Scientist: The target is a Chitinophagaceae protein annotated as polyketide cyclase / dehydrase and lipid transport.

Target sequence: MKTLLLVLNLSISINRSADDVYAYMANAENLPQWAAGLCTSIQRTNTANVWQINNGEARVRFVEKNKFRIVDHYVRAKPGEKEVYIPIRVIEHDDACEIVFTLFRLPGMTDEEFKKDMGNVQKDLDTIKAIMERKVN

Starting nanobody, numbered sequentially: EVQLLESGGGLVQPGGSLRLSCAASGRTISSLLVAWFRQAPGKERELVSEILTSGTIKYADSVKGRFTISRDNSKNTLYLQMNSLKPEDTAVYYCNALEVWGNKIYEYWGQGTLVTVSS

Predicted structure:
């Protein structure tokens, strides 16, 4: 019997234009600012849209710049391993926008590990909001 | 700890120019999200211009085409070139910087420098 894995959409409203938020998030060099659970440092590779993270074997691949404000990326922890898909959308709403982050529960993940991932994503979204709105509390 | 020190304010006639400087210490200015704000008498502080770490530059509509933000990494200094000044530009101008890493955000303000545009 197959078990359907849990999928959550986490979102945040940002009082900043969708174009500005997209430009910030689509720049992979900004990952160490907001994606703390994933990335403490980032460097270019010889492959377009592929970045080395954490001075190690891990790689992040970003989708190409696009008109749909899609900021999907794929994380590969080690050579030969399957990429983990991280879907992100920036959705325009008047002069503001909404970020939607889709969090998949991976096979074999415990409830505690998934709960930790949820908390980390919420913290990342909160950080992007604070940066884009230039409000520090 | 980051410290910001503004200079270059003063009294200028309408149509004149001033260049504001903000010397940073404690961190390299290229690693900060930097901005100029201003506060006119009786008004709320407002964003004038900003540079993101990516190099993206934004201006308030009221200053577009007249003001230019820039930075000199070798001098660790942020600038605001203000041309075609109007009485409405009279305000205290503040340098602002955000230091962001690992979901932590630290905000720094300079002391402000007064710009007065009047006949």

All structures and binding effects here are predicted by computation rather than measured.

The first mutant has S54Y and N96Q. The binder's S54, in CDR2, grazes target N27, and N96, in CDR3, hydrogen-bonds to target R134. What happens?

Colleague: The predicted effect is negative, and no reliable binding pose emerges. The longer glutamine may misplace the bond to R134, or tyrosine may crowd its surroundings. The starting design stays as the parent sequence.

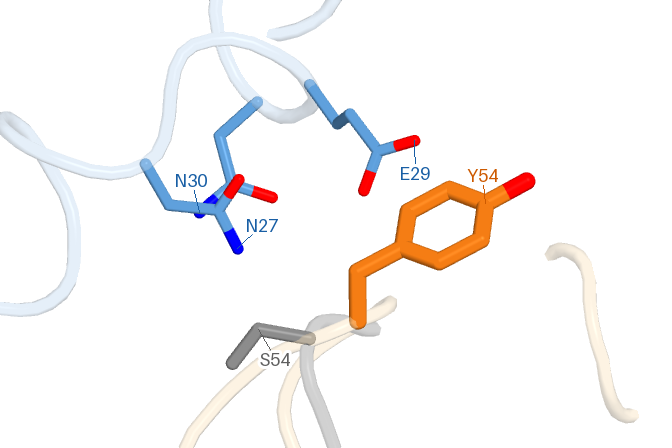
S54Y near target N27, E29 and N30, with the old side chain gray, the new one orange and target residues blue. Dashes in these pictures mark polar contacts in a single prediction; the description keeps to bonds found in a majority of the models.

Scientist: Next are L33Q and E50W. In CDR1, L33 makes a backbone hydrogen bond to target R134, while E50 in CDR2 forms salt bridges with target R16 and R134.

Colleague: That is a predicted loss, again with an uncertain pose. Tryptophan cannot balance two positive arginines as glutamate does, which is a plausible cause, though the glutamine could also contribute.

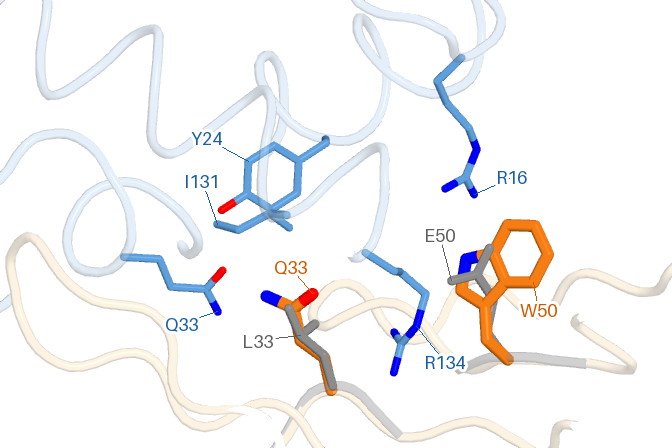
L33Q and E50W overlaid on the parent's pose, near target R16, Y24, I131 and R134.

Scientist: What about L33F with T56S? L33 has that backbone bond, and T56 in CDR2 has no lasting contact.

Colleague: The pair brings a predicted gain and becomes the parent sequence. F33 keeps the bond and settles against target Y24 and I131, a hydrophobic patch that should suit an aromatic ring. S56 hydrogen-bonds to target D20, so either swap could be helping. Elsewhere, binder V34 gains a backbone bond to target R134, while binder T53 loses its bond to target N30.

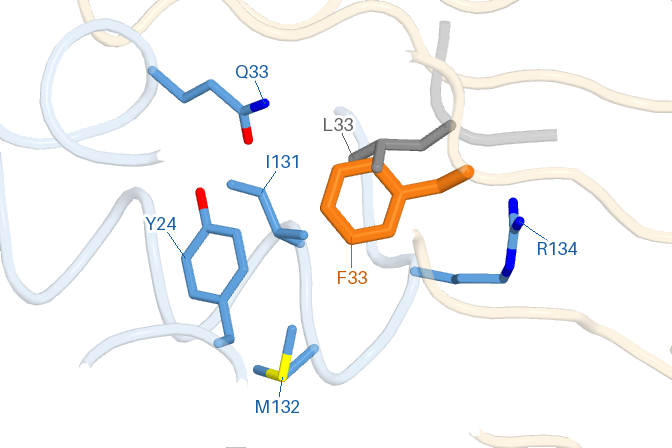
L33F among target Y24, I131, M132 and R134.

Scientist: Now E50R and I105V. E50 pairs with the two target arginines, and I105 in CDR3 rests on target A130, I131 and V136.

Colleague: The predicted loss is large, with no dependable pose. Arginine would put positive charge between two positive residues, and valine offers less hydrophobic surface than isoleucine. Both could be costly.

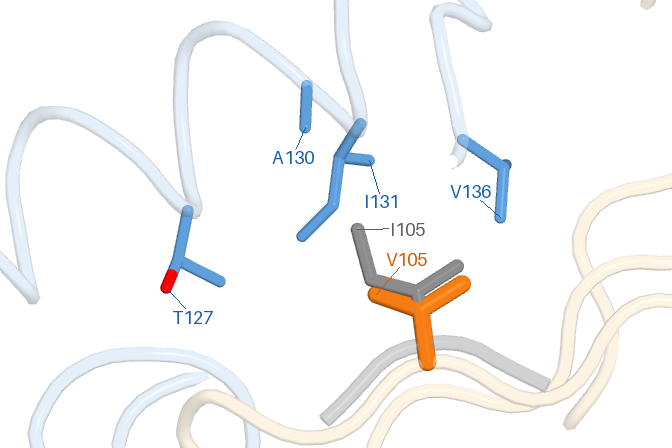
I105V overlaid on the parent's pose, beside target A130, I131 and V136.

Scientist: How do T28P and K58R fare? T28 in CDR1 makes no steady contact, and K58 in CDR2 now sits near the similarly charged target R16.

Colleague: The predicted effect is positive, so both enter the parent sequence. R58 still faces a like charge but also packs against R16, as the flat ends of two arginines can. Binder L52 picks up target M132. P28 stays out of contact, though proline might stiffen its loop.

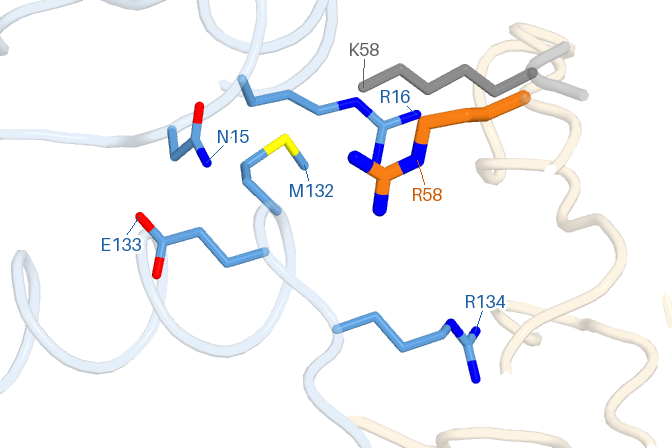
K58R near target R16, M132 and R134.

Scientist: Take G102A with I105T, both in CDR3. G102 makes backbone-to-backbone hydrogen bonds with target P32 and Q33, and I105 lies against target A130 and I131.

Colleague: They give a large predicted loss and an unresolved pose. Glycine may allow a backbone shape that alanine resists, while threonine brings a polar hydroxyl to a hydrophobic contact.

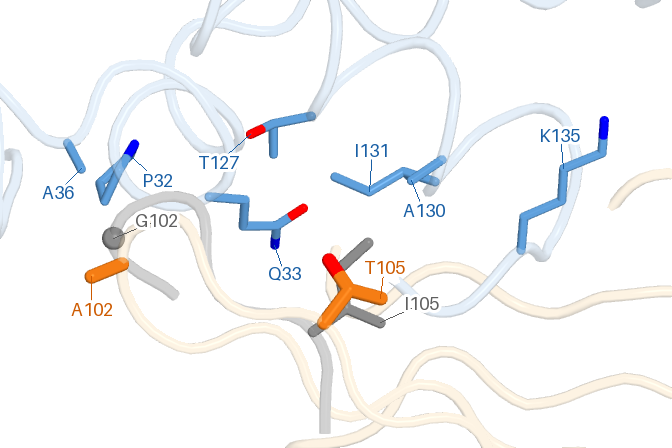
G102A and I105T with target P32, Q33, A130 and I131.

Scientist: And W101R alone? That CDR3 tryptophan leans on target P32 and T40.

Colleague: It is a predicted gain, and R101 joins the parent sequence. The arginine only brushes target P32 and Q33, so its own contacts don't explain the result. Binder N103, however, gains packing on target W34 and a bond to the backbone of A36. Perhaps the loop seats differently, even as binder F37 and L52 each lose a contact.

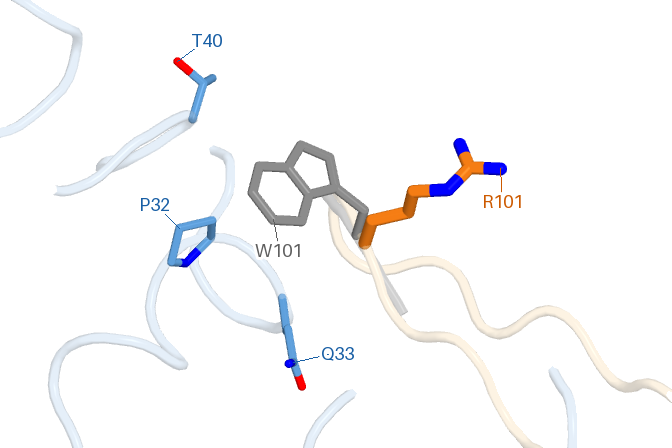
W101R beside target P32, Q33 and T40.

Scientist: Next come R58H and R101N. R58 lies against target R16, and R101 skims target P32 and Q33.

Colleague: Here the predicted effect is negative. H58 trades the R16 packing for a hydrogen bond to target D20, and N101 remains marginal. That packing may be worth more than the new bond, but the two swaps can't be separated.

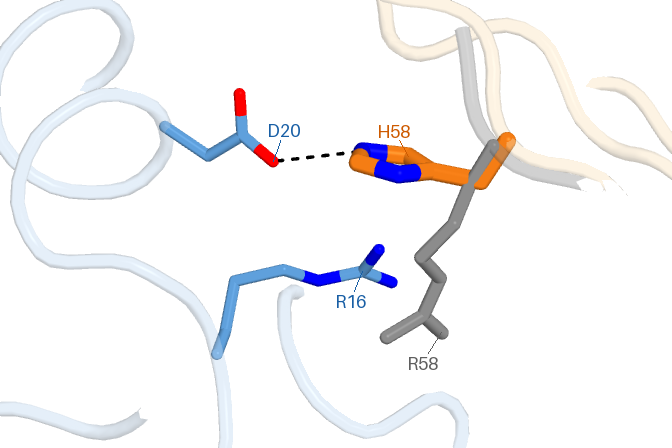
R58H near target R16 and D20.

Scientist: What does I105L do by itself? I105 currently touches target A130, I131 and N137, with a backbone bond to N137.

Colleague: It causes a large predicted loss, leaving no trustworthy pose. Leucine is just as large and similarly hydrophobic, but branches one carbon farther from the backbone. This site therefore seems to need isoleucine's particular shape.

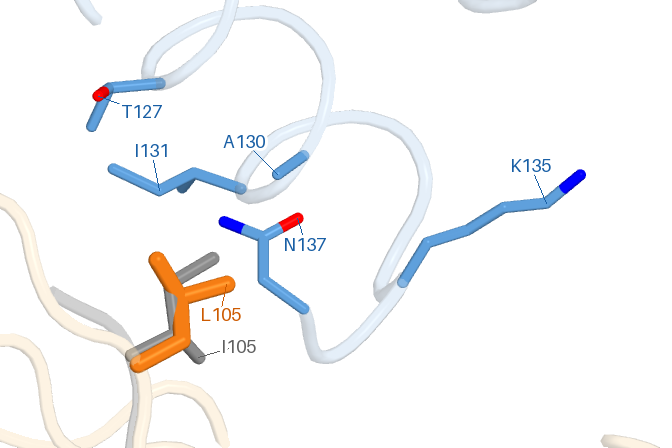
I105L near target A130, I131 and N137.

Scientist: Consider V34T with R101Y. V34 in CDR1 only grazes target R134, and R101 has its light contact with target P32 and Q33.

Colleague: The predicted effect is neutral, and the parent sequence stays. T34 makes a backbone bond to R134, while Y101 packs against target P32 and T40 and bonds to the T40 backbone. Much as with tryptophan, an aromatic ring here adds contacts without an evident benefit.

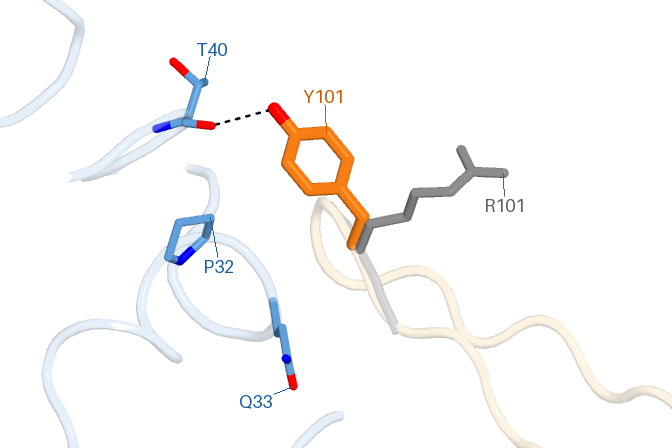
R101Y beside target P32, Q33 and T40.

Scientist: What about L52Y? L52, in CDR2, sits against target R16 and D20.

Colleague: The predicted effect is strongly negative, and the pose becomes uncertain. A rigid tyrosine ring probably needs more room than this spot offers.

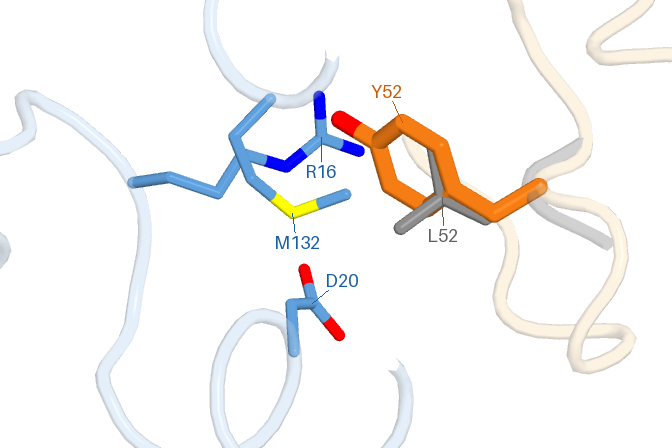
L52Y overlaid on the parent's pose, near target R16, D20 and M132.

Scientist: Then S31K with L52T? S31 in CDR1 has no stable contact, and L52 still rests on target R16 and D20.

Colleague: This mutant shows a predicted gain and becomes the parent sequence. K31 lightly touches target E29 and Q33, and T52 just reaches R16. Binder F37 regains target R134, T53 bonds to target N30 again, and S54 packs on target A23, though S56 and N103 give up some contacts. A smaller residue at 52 may let CDR2 settle, and lysine may benefit from the acidic E29.

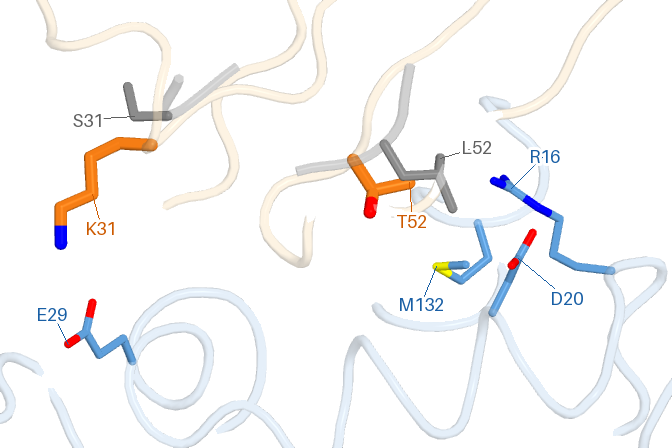
L52T and S31K with target R16, D20, E29 and M132.

Scientist: Now T53N and S54W, in CDR2. T53 hydrogen-bonds to target N30 and, through the backbone, to N27. S54 contacts target A23.

Colleague: A large predicted loss follows. W54 spreads over target A23, Y24 and N30, but N53 loses both bonds. Binder F33 also loses target M132, and binder L98 loses target I131. The bulky ring may gain its contacts at its neighbors' expense, or asparagine may simply fit poorly.

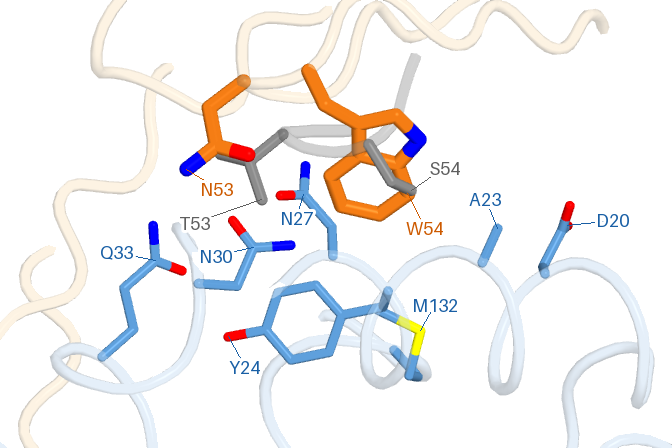
T53N and S54W with target A23, Y24, N27 and N30.

Scientist: How about F33R with I105M? F33 covers target Y24, I131 and M132, and I105 covers target A130, I131 and V136.

Colleague: The predicted effect is strongly negative, with no convincing pose. Arginine would push a charge into a hydrophobic patch, and flexible methionine lacks isoleucine's branched shape. Either could be responsible.

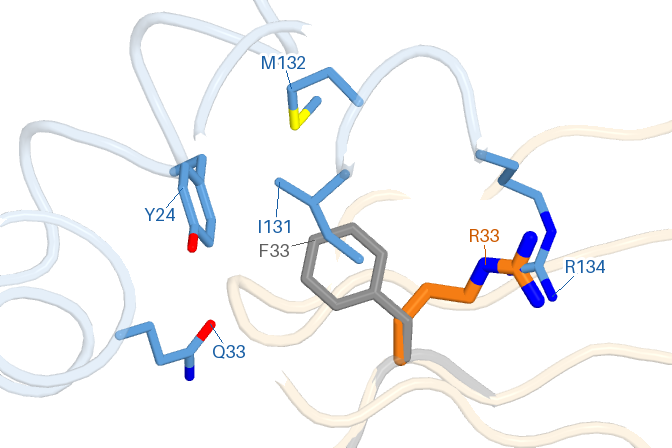
F33R overlaid on the parent's pose, among target Y24, I131, M132 and R134.

Scientist: Next are R101Q and N103Y in CDR3. R101 hardly touches target P32 and Q33. N103 hydrogen-bonds to target D124, T127 and the backbones of Q33 and W34, and packs against A36 and K123.

Colleague: Together they produce a large predicted loss. Q101 has no steady contact. Y103 keeps the packing and a bond to D124 and adds bonds to target G37 and N137, but loses those to Q33, W34 and T127. Asparagine's compact amide, which both donates and accepts hydrogen bonds, probably suits that network better, although Q101 may share the cost.

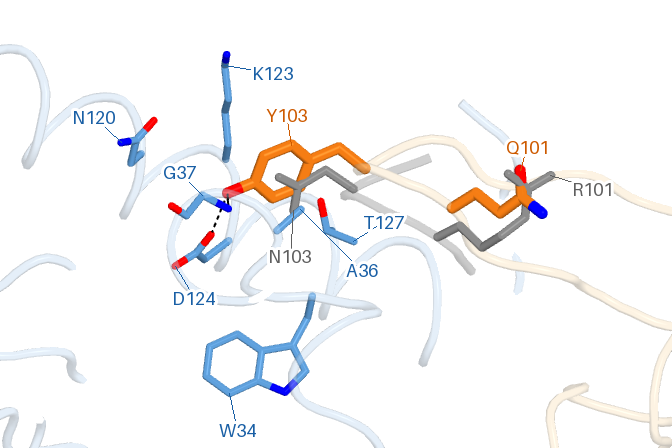
N103Y and R101Q, with target W34, A36, K123, D124 and T127.

Scientist: What of S56K and L98R? S56 brushes target D20 and A23, while L98 in CDR3 packs against target I131, R134 and V136.

Colleague: The predicted loss is large, and the nanobody adopts a different pose in which neither new residue holds a contact. Arginine at 98 would bring charge to a hydrophobic surface beside the positive R134, which may explain the shift, though lysine's part is unknown.

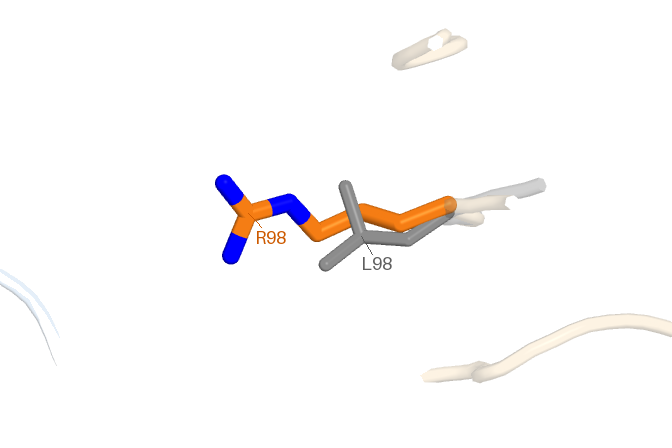
L98R with the parent laid onto the mutant's pose and no target residue near enough to draw.

Scientist: And S54G with S56F? S54 rests on target A23, and S56 is in slight contact with target D20 and A23.

Colleague: That gives a strongly negative predicted effect and no reliable pose. Glycine removes a small contact and may loosen CDR2, while phenylalanine may crowd the target helix.

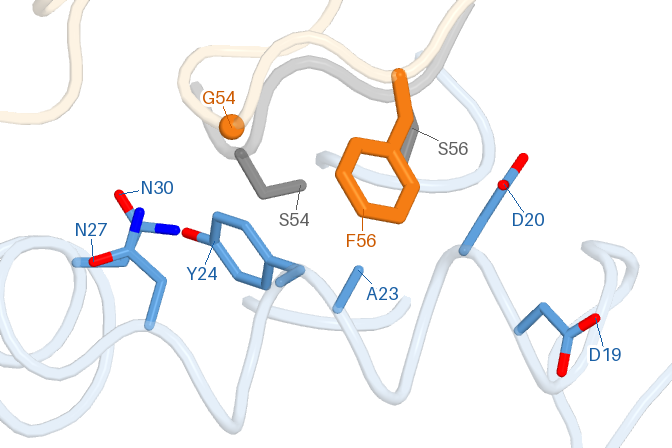
S54G and S56F overlaid on the parent's pose, near target D20, A23 and N27.

Scientist: Which design comes out best overall?

Colleague: The one carrying T28P, S31K, L33F, L52T, T56S, K58R and W101R. It shows a large predicted gain over the start, with a confidently modelled interface.

Its sequence is: EVQLLESGGGLVQPGGSLRLSCAASGRPISKLFVAWFRQAPGKERELVSEITTSGSIRYADSVKGRFTISRDNSKNTLYLQMNSLKPEDTAVYYCNALEVRGNKIYEYWGQGTLVTVSS

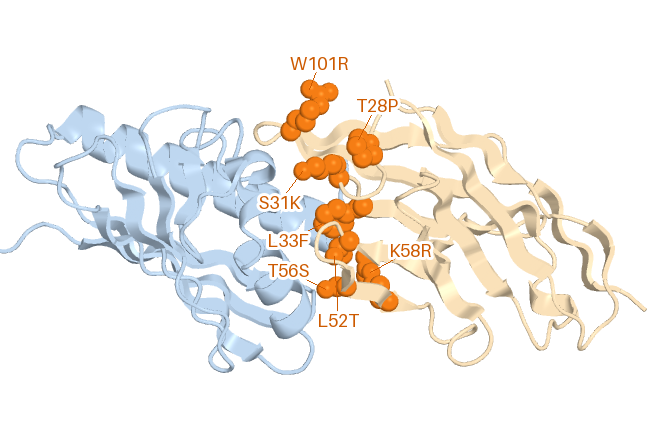
The final complex, with the target pale blue, the binder pale orange and the changed side chains as orange spheres.

Scientist: So what does this target want from a binder?

Colleague: The predictions favor hydrophobic side chains around target I131: phenylalanine at binder position 33, leucine at 98, valine at 100 and specifically isoleucine at 105. They favor glutamate at 50 to pair with target R16 and R134, supported by binder N96 bonding to R134 and R58 packing on R16. Compact polar residues supply hydrogen bonds, with binder T53 reaching target N27 and N30, and binder N103 reaching target Q33, W34, D124 and T127. Glycine at 102 looks worth keeping, and arginine beats tryptophan at 101 despite touching less.

They disfavor large rings at binder positions 52, 54, 56 and 103, positive charge at 33, 50 or 98, and even conservative swaps at 105. The evidence is firmest for I105L, L52Y and W101R, which appear alone; the rest is inferred from paired swaps and modelled contacts.